Interviewer: The target is an ANTAR domain-containing protein from Streptomyces: MTADIPASASPAEDAARGNAEHALERVRELQQENTQLHEAVRSHAVVDQAIGVVIATGRLRPEQGWNALVGVSQHTNIKLRHVAELVVEWARTGHLASDVRAELEQQLDRAHAPRPRG

The starting design is an 85-residue minibinder: SEADNLIELQAKYFEEGNVEEALKVIDKIYKVAKKLGKEETEEILIKLIRTNRKLPAEYFYEVPKYLGKNHPDFYDKLLKVIADL

Computed backbone of the complex, before any changes:
Amino acid sequence: MTADIPASASPAEDAARGNAEHALERVRELQQENTQLHEAVRSHAVVDQAIGVVIATGRLRPEQGWNALVGVSQHTNIKLRHVAELVVEWARTGHLASDVRAELEQQLDRAHAPRPRG
Amino acid sequence: SEADNLIELQAKYFEEGNVEEALKVIDKIYKVAKKLGKEETEEILIKLIRTNRKLPAEYFYEVPKYLGKNHPDFYDKLLKVIADL
Repeated sequence: MTADIPASASPAEDAARGNAEHALERVRELQQENTQLHEAVRSHAVVDQAIGVVIATGRLRPEQGWNALVGVSQHTNIKLRHVAELVVEWARTGHLASDVRAELEQQLDRAHAPRPRG
Repeated sequence: SEADNLIELQAKYFEEGNVEEALKVIDKIYKVAKKLGKEETEEILIKLIRTNRKLPAEYFYEVPKYLGKNHPDFYDKLLKVIADL
């Protein structure tokens, strides 16, 4: 007593289906990797833009601009990419949330303080 | 761990002013981190930043500057952990 098996694929059709499924899985993986790489490139670009805003605002060197953004991120607990987006938007609109603006001003002040000689 | 030793080594090279050798060690850290999961990679990045923020600003910036140009995937992961420091 065997249950009727619906039209089962031949061995060749089973192999082709397996290959197609493997290929589709690989395409999905590559698409995910591509998306992650595009996001990473955008993150780099927006942080570079924010560094430019900060160095222009405070007449700083690029490393000081980076350090100021890091300081804002650390003290506000806002991710650095988002801080960068807020700073770039501020350059465009003139608007920056008061807590972020206050912390940025503190970071600019620290960048202008004399460095201890080591 | 191998990563911990490399983190200390790159910081030592930066303290000596040897940026070229420090960045070669950063490449080794990147290669080690690629073999690891998300949580282990984030721990490495947190330790790296905590170590390097003690350096003068010009050396602290060398790592994100290098990674942004050469390993943007690792750079993006670095940015995600900075707020937790």

Where do they meet?

Designer: The binder's fourth and fifth helices lie against a mostly helical target surface that includes His44, Val47, Trp66 and Val70. The structures and binding effects, however plausible, are computed rather than measured.

Interviewer: In binder helix five, Pro72 grazes target Ala40 and Tyr75 rests against target His44. Quick sanity check on Pro72Asp with Tyr75Phe: gain, loss, or wash?

Designer: A large predicted loss, with no reliable binding arrangement. Trading rigid proline for a charge, or removing the tyrosine hydroxyl, could be responsible. The start remains the reference, our best design so far.

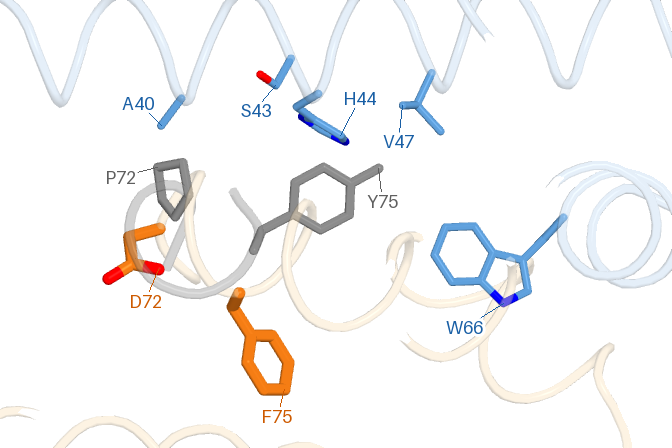
Pro72Asp and Tyr75Phe are overlaid on the reference pose near target Ala40 and His44, with old side chains gray, new ones orange and target residues blue. Here and below, any dashes link polar atoms that lie close in one sampled model; the discussion ignores those that don't recur across predictions.

Interviewer: Binder Tyr61, in helix four, nestles against target Ile51, Pro62, Glu63 and Trp66. Can I order Tyr61Asn without worrying about losing binding?

Designer: No, predicted binding drops sharply, and the binder's placement becomes uncertain. A small polar amide probably cannot cover this largely nonpolar patch as the ring does.

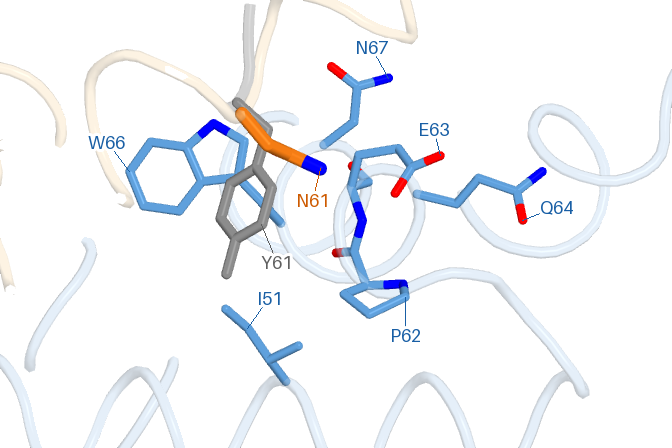
Tyr61Asn is overlaid on the reference pose beside target Ile51, Pro62, Glu63 and Trp66.

Interviewer: Binder Glu58, also in helix four, forms a salt bridge with target Arg115. True or false: Glu58Tyr would cost some binding.

Designer: True; the predicted loss is large, and no convincing complex emerges. Tyrosine removes the negative charge and adds bulk, and either might matter.

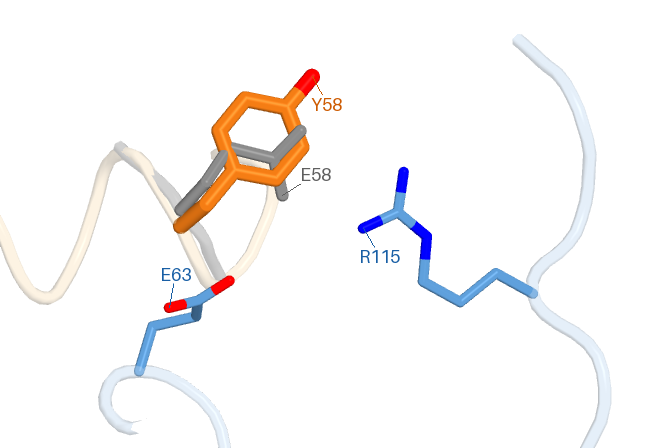
Glu58Tyr is overlaid on the reference pose with target Glu63 and Arg115.

Interviewer: Binder Ala57, in helix four, brushes target Glu63. Binder Asp76, in helix five, touches target Ala40 and hydrogen-bonds to target Ser43. Is the interaction likely to be reinforced by Ala57Asn with Asp76Tyr?

Designer: No, it is predicted to be badly undermined, leaving no dependable placement. A bulky ring may spoil the aspartate's short polar contact, though either edit could contribute.

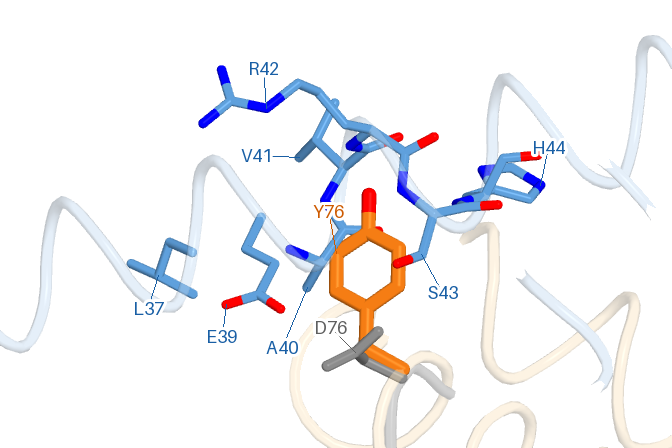
Asp76Tyr is overlaid on the reference pose near target Ala40 and Ser43.

Interviewer: Binder Phe60, in helix four, leans on target Trp66. Is Phe60Gln a gain, loss, or wash?

Designer: A large predicted gain, so this design becomes the reference. Gln60 only skims target Trp66 and Asn67, but binder Pro72 now meets target Val41, and binder Ile82 gains a backbone hydrogen bond to target Gln74. Removing the ring may let helix five settle more snugly.

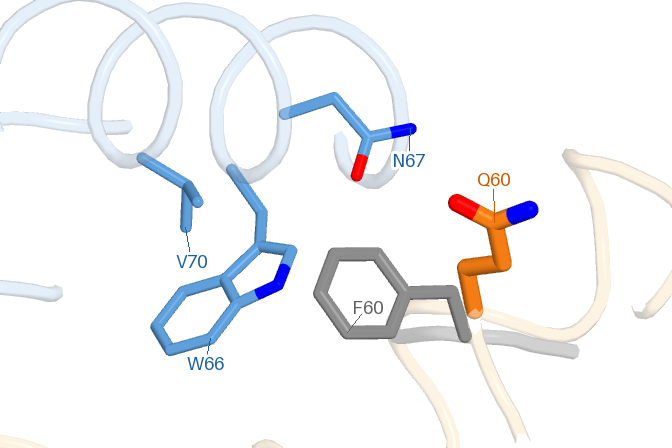
Phe60Gln appears beside target Trp66, Asn67 and Val70.

Interviewer: Binder Leu79, in helix five, sits among target Ser43, Val47, Trp66 and Leu80. Can I order Leu79Phe without risking binding?

Designer: No, binding is expected to fall steeply, with no well-defined complex. The rigid ring is probably too large for the space leucine occupies.

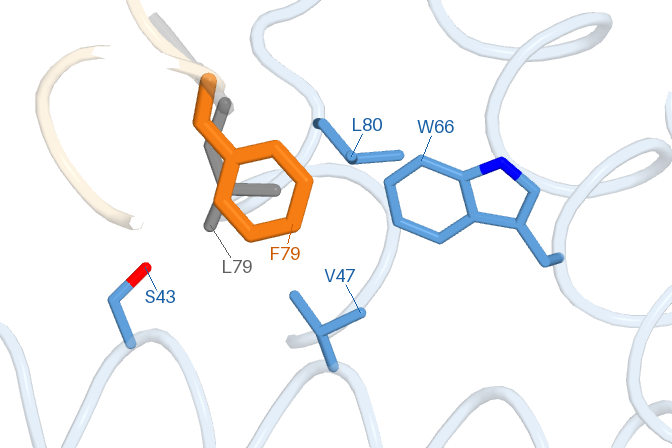
Leu79Phe appears among target Ser43, Val47, Trp66 and Leu80.

Interviewer: Further along that helix, binder Ile82 contacts target Trp66, Val70 and Gln74. True or false: Ile82Lys would sacrifice some binding.

Designer: True, predicted binding weakens. Lys82 makes no lasting target contact, and binder Leu79 loses its hold on target Ser43, Val47 and Leu80. A charge seems ill suited to this nonpolar patch and may unseat the helix.

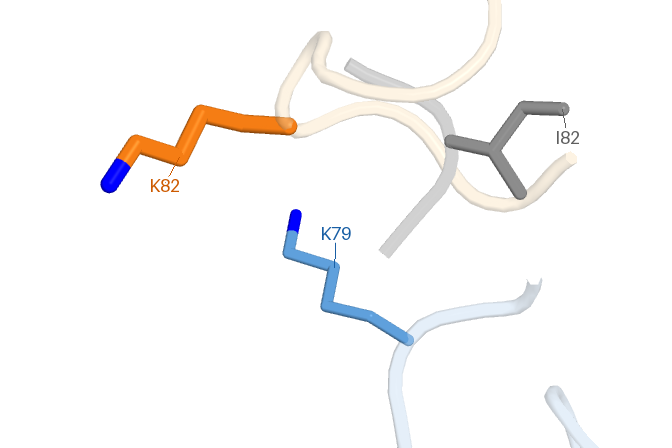
Ile82Lys appears near target Lys79, with the old binder overlaid on the new pose.

Interviewer: Binder Ala57 still brushes target Glu63, and binder Leu79 occupies its hollow by target Val47. Would Ala57Leu with Leu79Phe reinforce the interaction?

Designer: No, the prediction is far worse, with no trustworthy arrangement. Leu79Phe does similar damage alone, so crowding there is a plausible cause, and Ala57Leu offers no rescue.

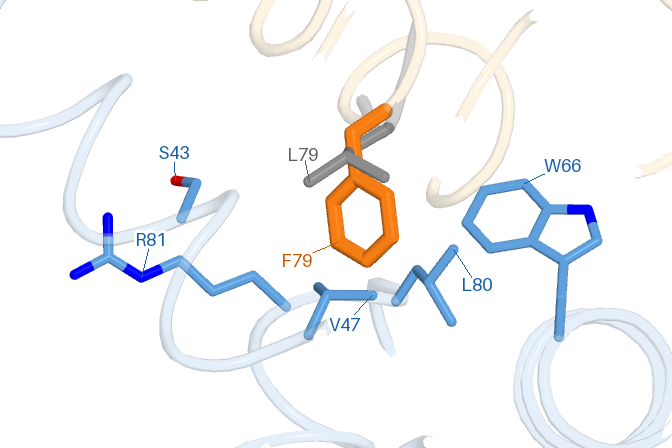
Leu79Phe from this pair is overlaid on the reference pose near target Val47, Trp66 and Leu80.

Interviewer: Binder Glu39, in helix three, and Tyr59, in helix four, have no consistent contact with the target. Quick check on Glu39Lys with Tyr59Lys: gain, loss, or wash?

Designer: A predicted gain, and both join Phe60Gln in the reference. Neither lysine holds the target, although binder Ala57 gains a backbone hydrogen bond to target Asn67. The effect may be indirect, through charge or helix positioning; the contacts don't reveal which edit helps or why.

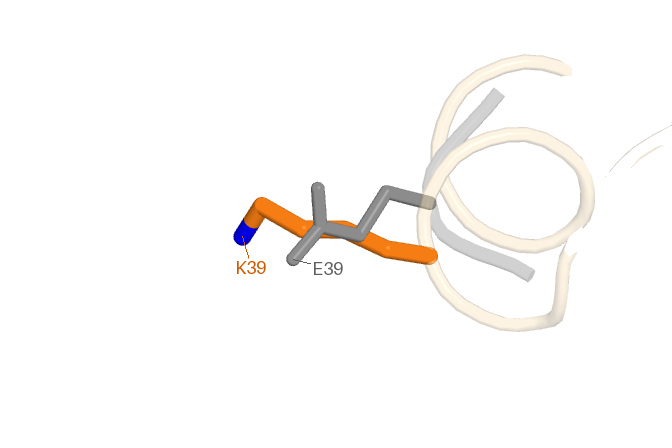
Glu39Lys appears with no target residue close enough to draw.

Interviewer: Binder Glu58 now just grazes target Glu63, while binder Tyr75 rests on target His44. Can I order Glu58Asn with Tyr75Phe without losing binding?

Designer: Yes, predicted binding holds steady, and the reference stays. Asn58 keeps the light contact, while Phe75 reaches target His44, Val47 and Trp66. The acid and hydroxyl both look dispensable here, which casts suspicion on Pro72Asp and the bulk of Glu58Tyr in the earlier designs.

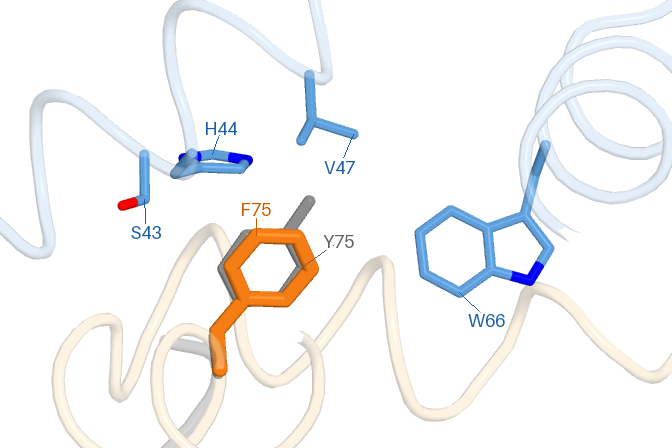
Tyr75Phe appears beside target His44, Val47 and Trp66.

Interviewer: Back to binder Leu79, surrounded by target Ser43, Val47, Trp66 and Leu80. True or false: Leu79Tyr would cost binding.

Designer: True, and heavily in the prediction, which cannot place the binder reliably. As with phenylalanine, the ring probably overfills the space.

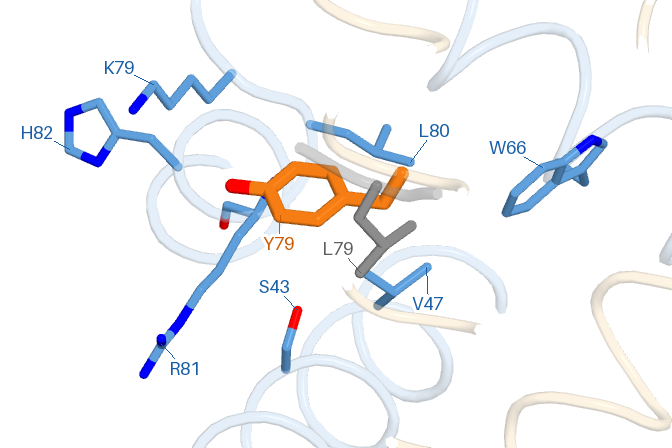
Leu79Tyr appears among target Ser43, Val47, Trp66 and Leu80.

Interviewer: In binder helix four, Pro64 lies against target Trp66 and Lys69 skims target His44. Are Pro64Leu and Lys69Ala together likely to strengthen the interaction?

Designer: No, it is predicted to be greatly weakened, with no clear docking. Leucine might crowd the tryptophan or change the helix's shape, but losing the lysine could matter too.

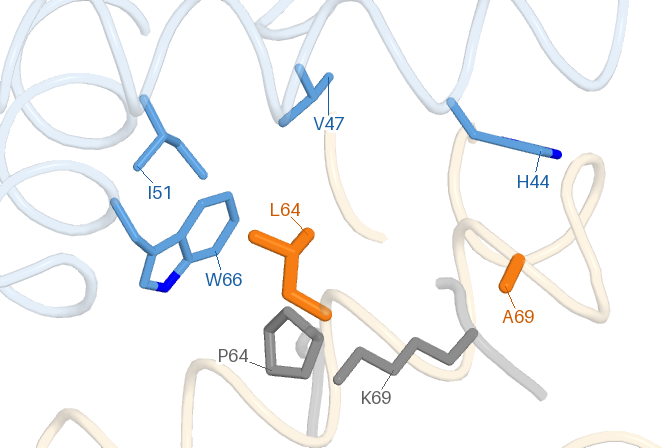
Pro64Leu and Lys69Ala appear with target His44, Val47, Ile51 and Trp66.

Interviewer: Binder Ala57 has its backbone bond to target Asn67, and binder Ala83, in helix five, lightly meets target Ser73, Asn77, Ile78 and Lys79. Ala57Leu with Ala83Lys: gain, loss, or wash?

Designer: A predicted wash, so neither is kept. Leu57 rests against target Asn67, and Lys83 lies along the target loop from Asn77 to Lys79. These peripheral positions seem to have room for longer side chains without rewarding them.

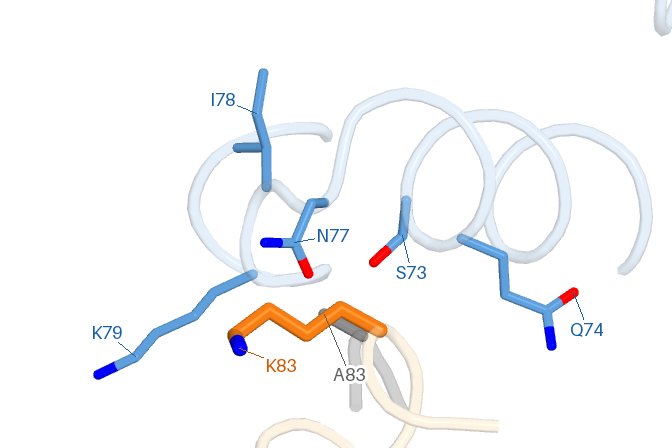
Ala83Lys appears beside target Asn77, Ile78 and Lys79.

Interviewer: Leu79Gly removes the binder side chain that meets target Ser43, Val47, Trp66 and Leu80. Can I order it without worrying about binding?

Designer: Yes, binding is expected to hold, though the reference keeps leucine. Gly79 only brushes target Leu80, while binder Ala83 settles against target Asn77, perhaps compensating. This position apparently tolerates empty space better than excess bulk.

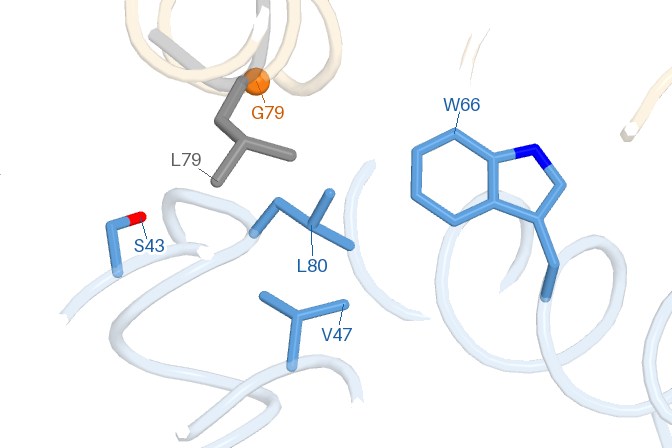
Leu79Gly appears with target Ser43, Val47, Trp66 and Leu80.

Interviewer: Binder Tyr61 still covers target Ile51, Pro62, Glu63 and Trp66. True or false: Tyr61Lys would give up some binding.

Designer: True; predicted binding falls sharply, and no credible complex remains. Lysine could in principle pair with target Glu63, but like asparagine it lacks the broad aromatic face this patch seems to need.

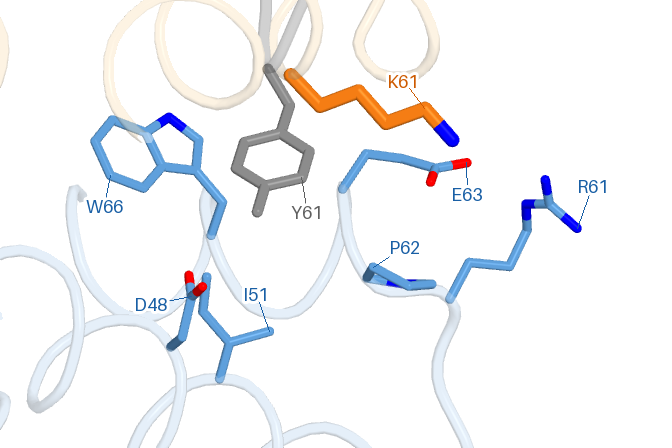
Tyr61Lys is overlaid on the reference pose near target Ile51, Pro62, Glu63 and Trp66.

Interviewer: Binder Pro72 now rests on target Ala40, and binder Ile82 on target Trp66, Val70, Gln74 and Leu80. Is the interaction likely to be reinforced by Pro72Trp with Ile82Glu?

Designer: No, the modelled interaction is far weaker and its geometry unresolved. Burying glutamate among nonpolar groups is probably costly, and tryptophan may not fit, but their effects cannot be separated.

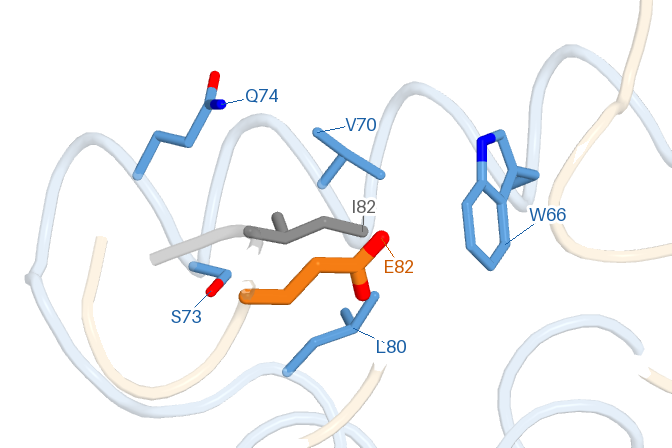
Ile82Glu is overlaid on the reference pose near target Trp66, Val70, Gln74 and Leu80.

Interviewer: Besides those contacts, binder Ile82 has its backbone bond to target Gln74. Quick sanity check on Ile82Asn alone: gain, loss, or wash?

Designer: A large predicted loss, without a settled placement. Asparagine is uncharged and similar in size, so the likely problem, shared with lysine and glutamate, is losing a branched hydrophobic surface.

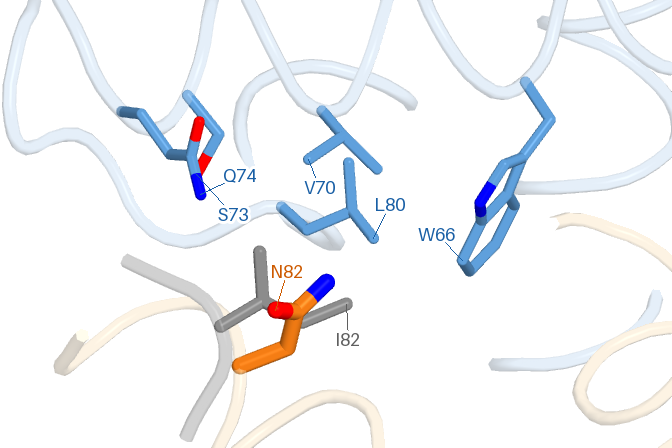
Ile82Asn appears beside target Trp66, Val70, Gln74 and Leu80.

Interviewer: Which design comes out best overall?

Designer: The one carrying Phe60Gln, Glu39Lys and Tyr59Lys, predicted to bind far better than the start through a confidently modelled interface: SEADNLIELQAKYFEEGNVEEALKVIDKIYKVAKKLGKKETEEILIKLIRTNRKLPAEKQYEVPKYLGKNHPDFYDKLLKVIADL

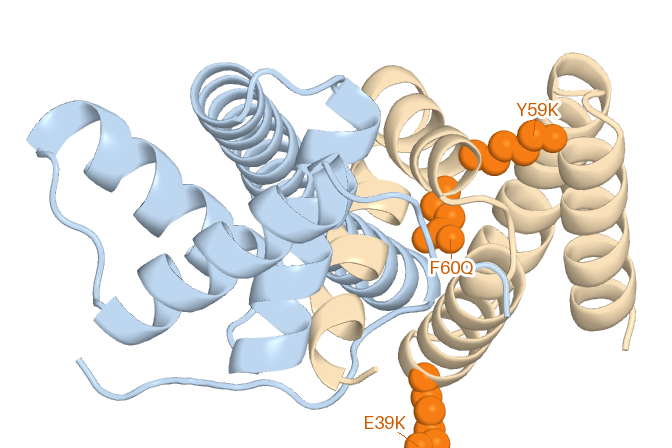
The final complex shows the target in pale blue and the binder in pale orange, with the side chains changed by Glu39Lys, Tyr59Lys and Phe60Gln as orange spheres.

Interviewer: So what does this target want from a binder?

Designer: The predictions favor well-fitted nonpolar contact around target Trp66, supplied by binder Tyr61, Pro64, Leu78, Leu79 and Ile82. The clearest preferences on the binder are an aromatic ring at 61 and a branched hydrophobic residue at 82. Position 79 accepts leucine or even glycine, and 60 does better with glutamine than phenylalanine.

Around that core, binder Arg53 and Asp76 hydrogen-bond to target Gln74 and Ser43, respectively, and backbone bonds reach target His44, Asn67 and Gln74. Keeping binder Pro64, Pro72 and Asp76 looks prudent, as does including lysines at 39 and 59, though that evidence comes from paired edits. The predictions argue against aromatic rings at binder position 79, tyrosine at 58, and swapping Tyr61 or Ile82 for a small polar or charged side chain.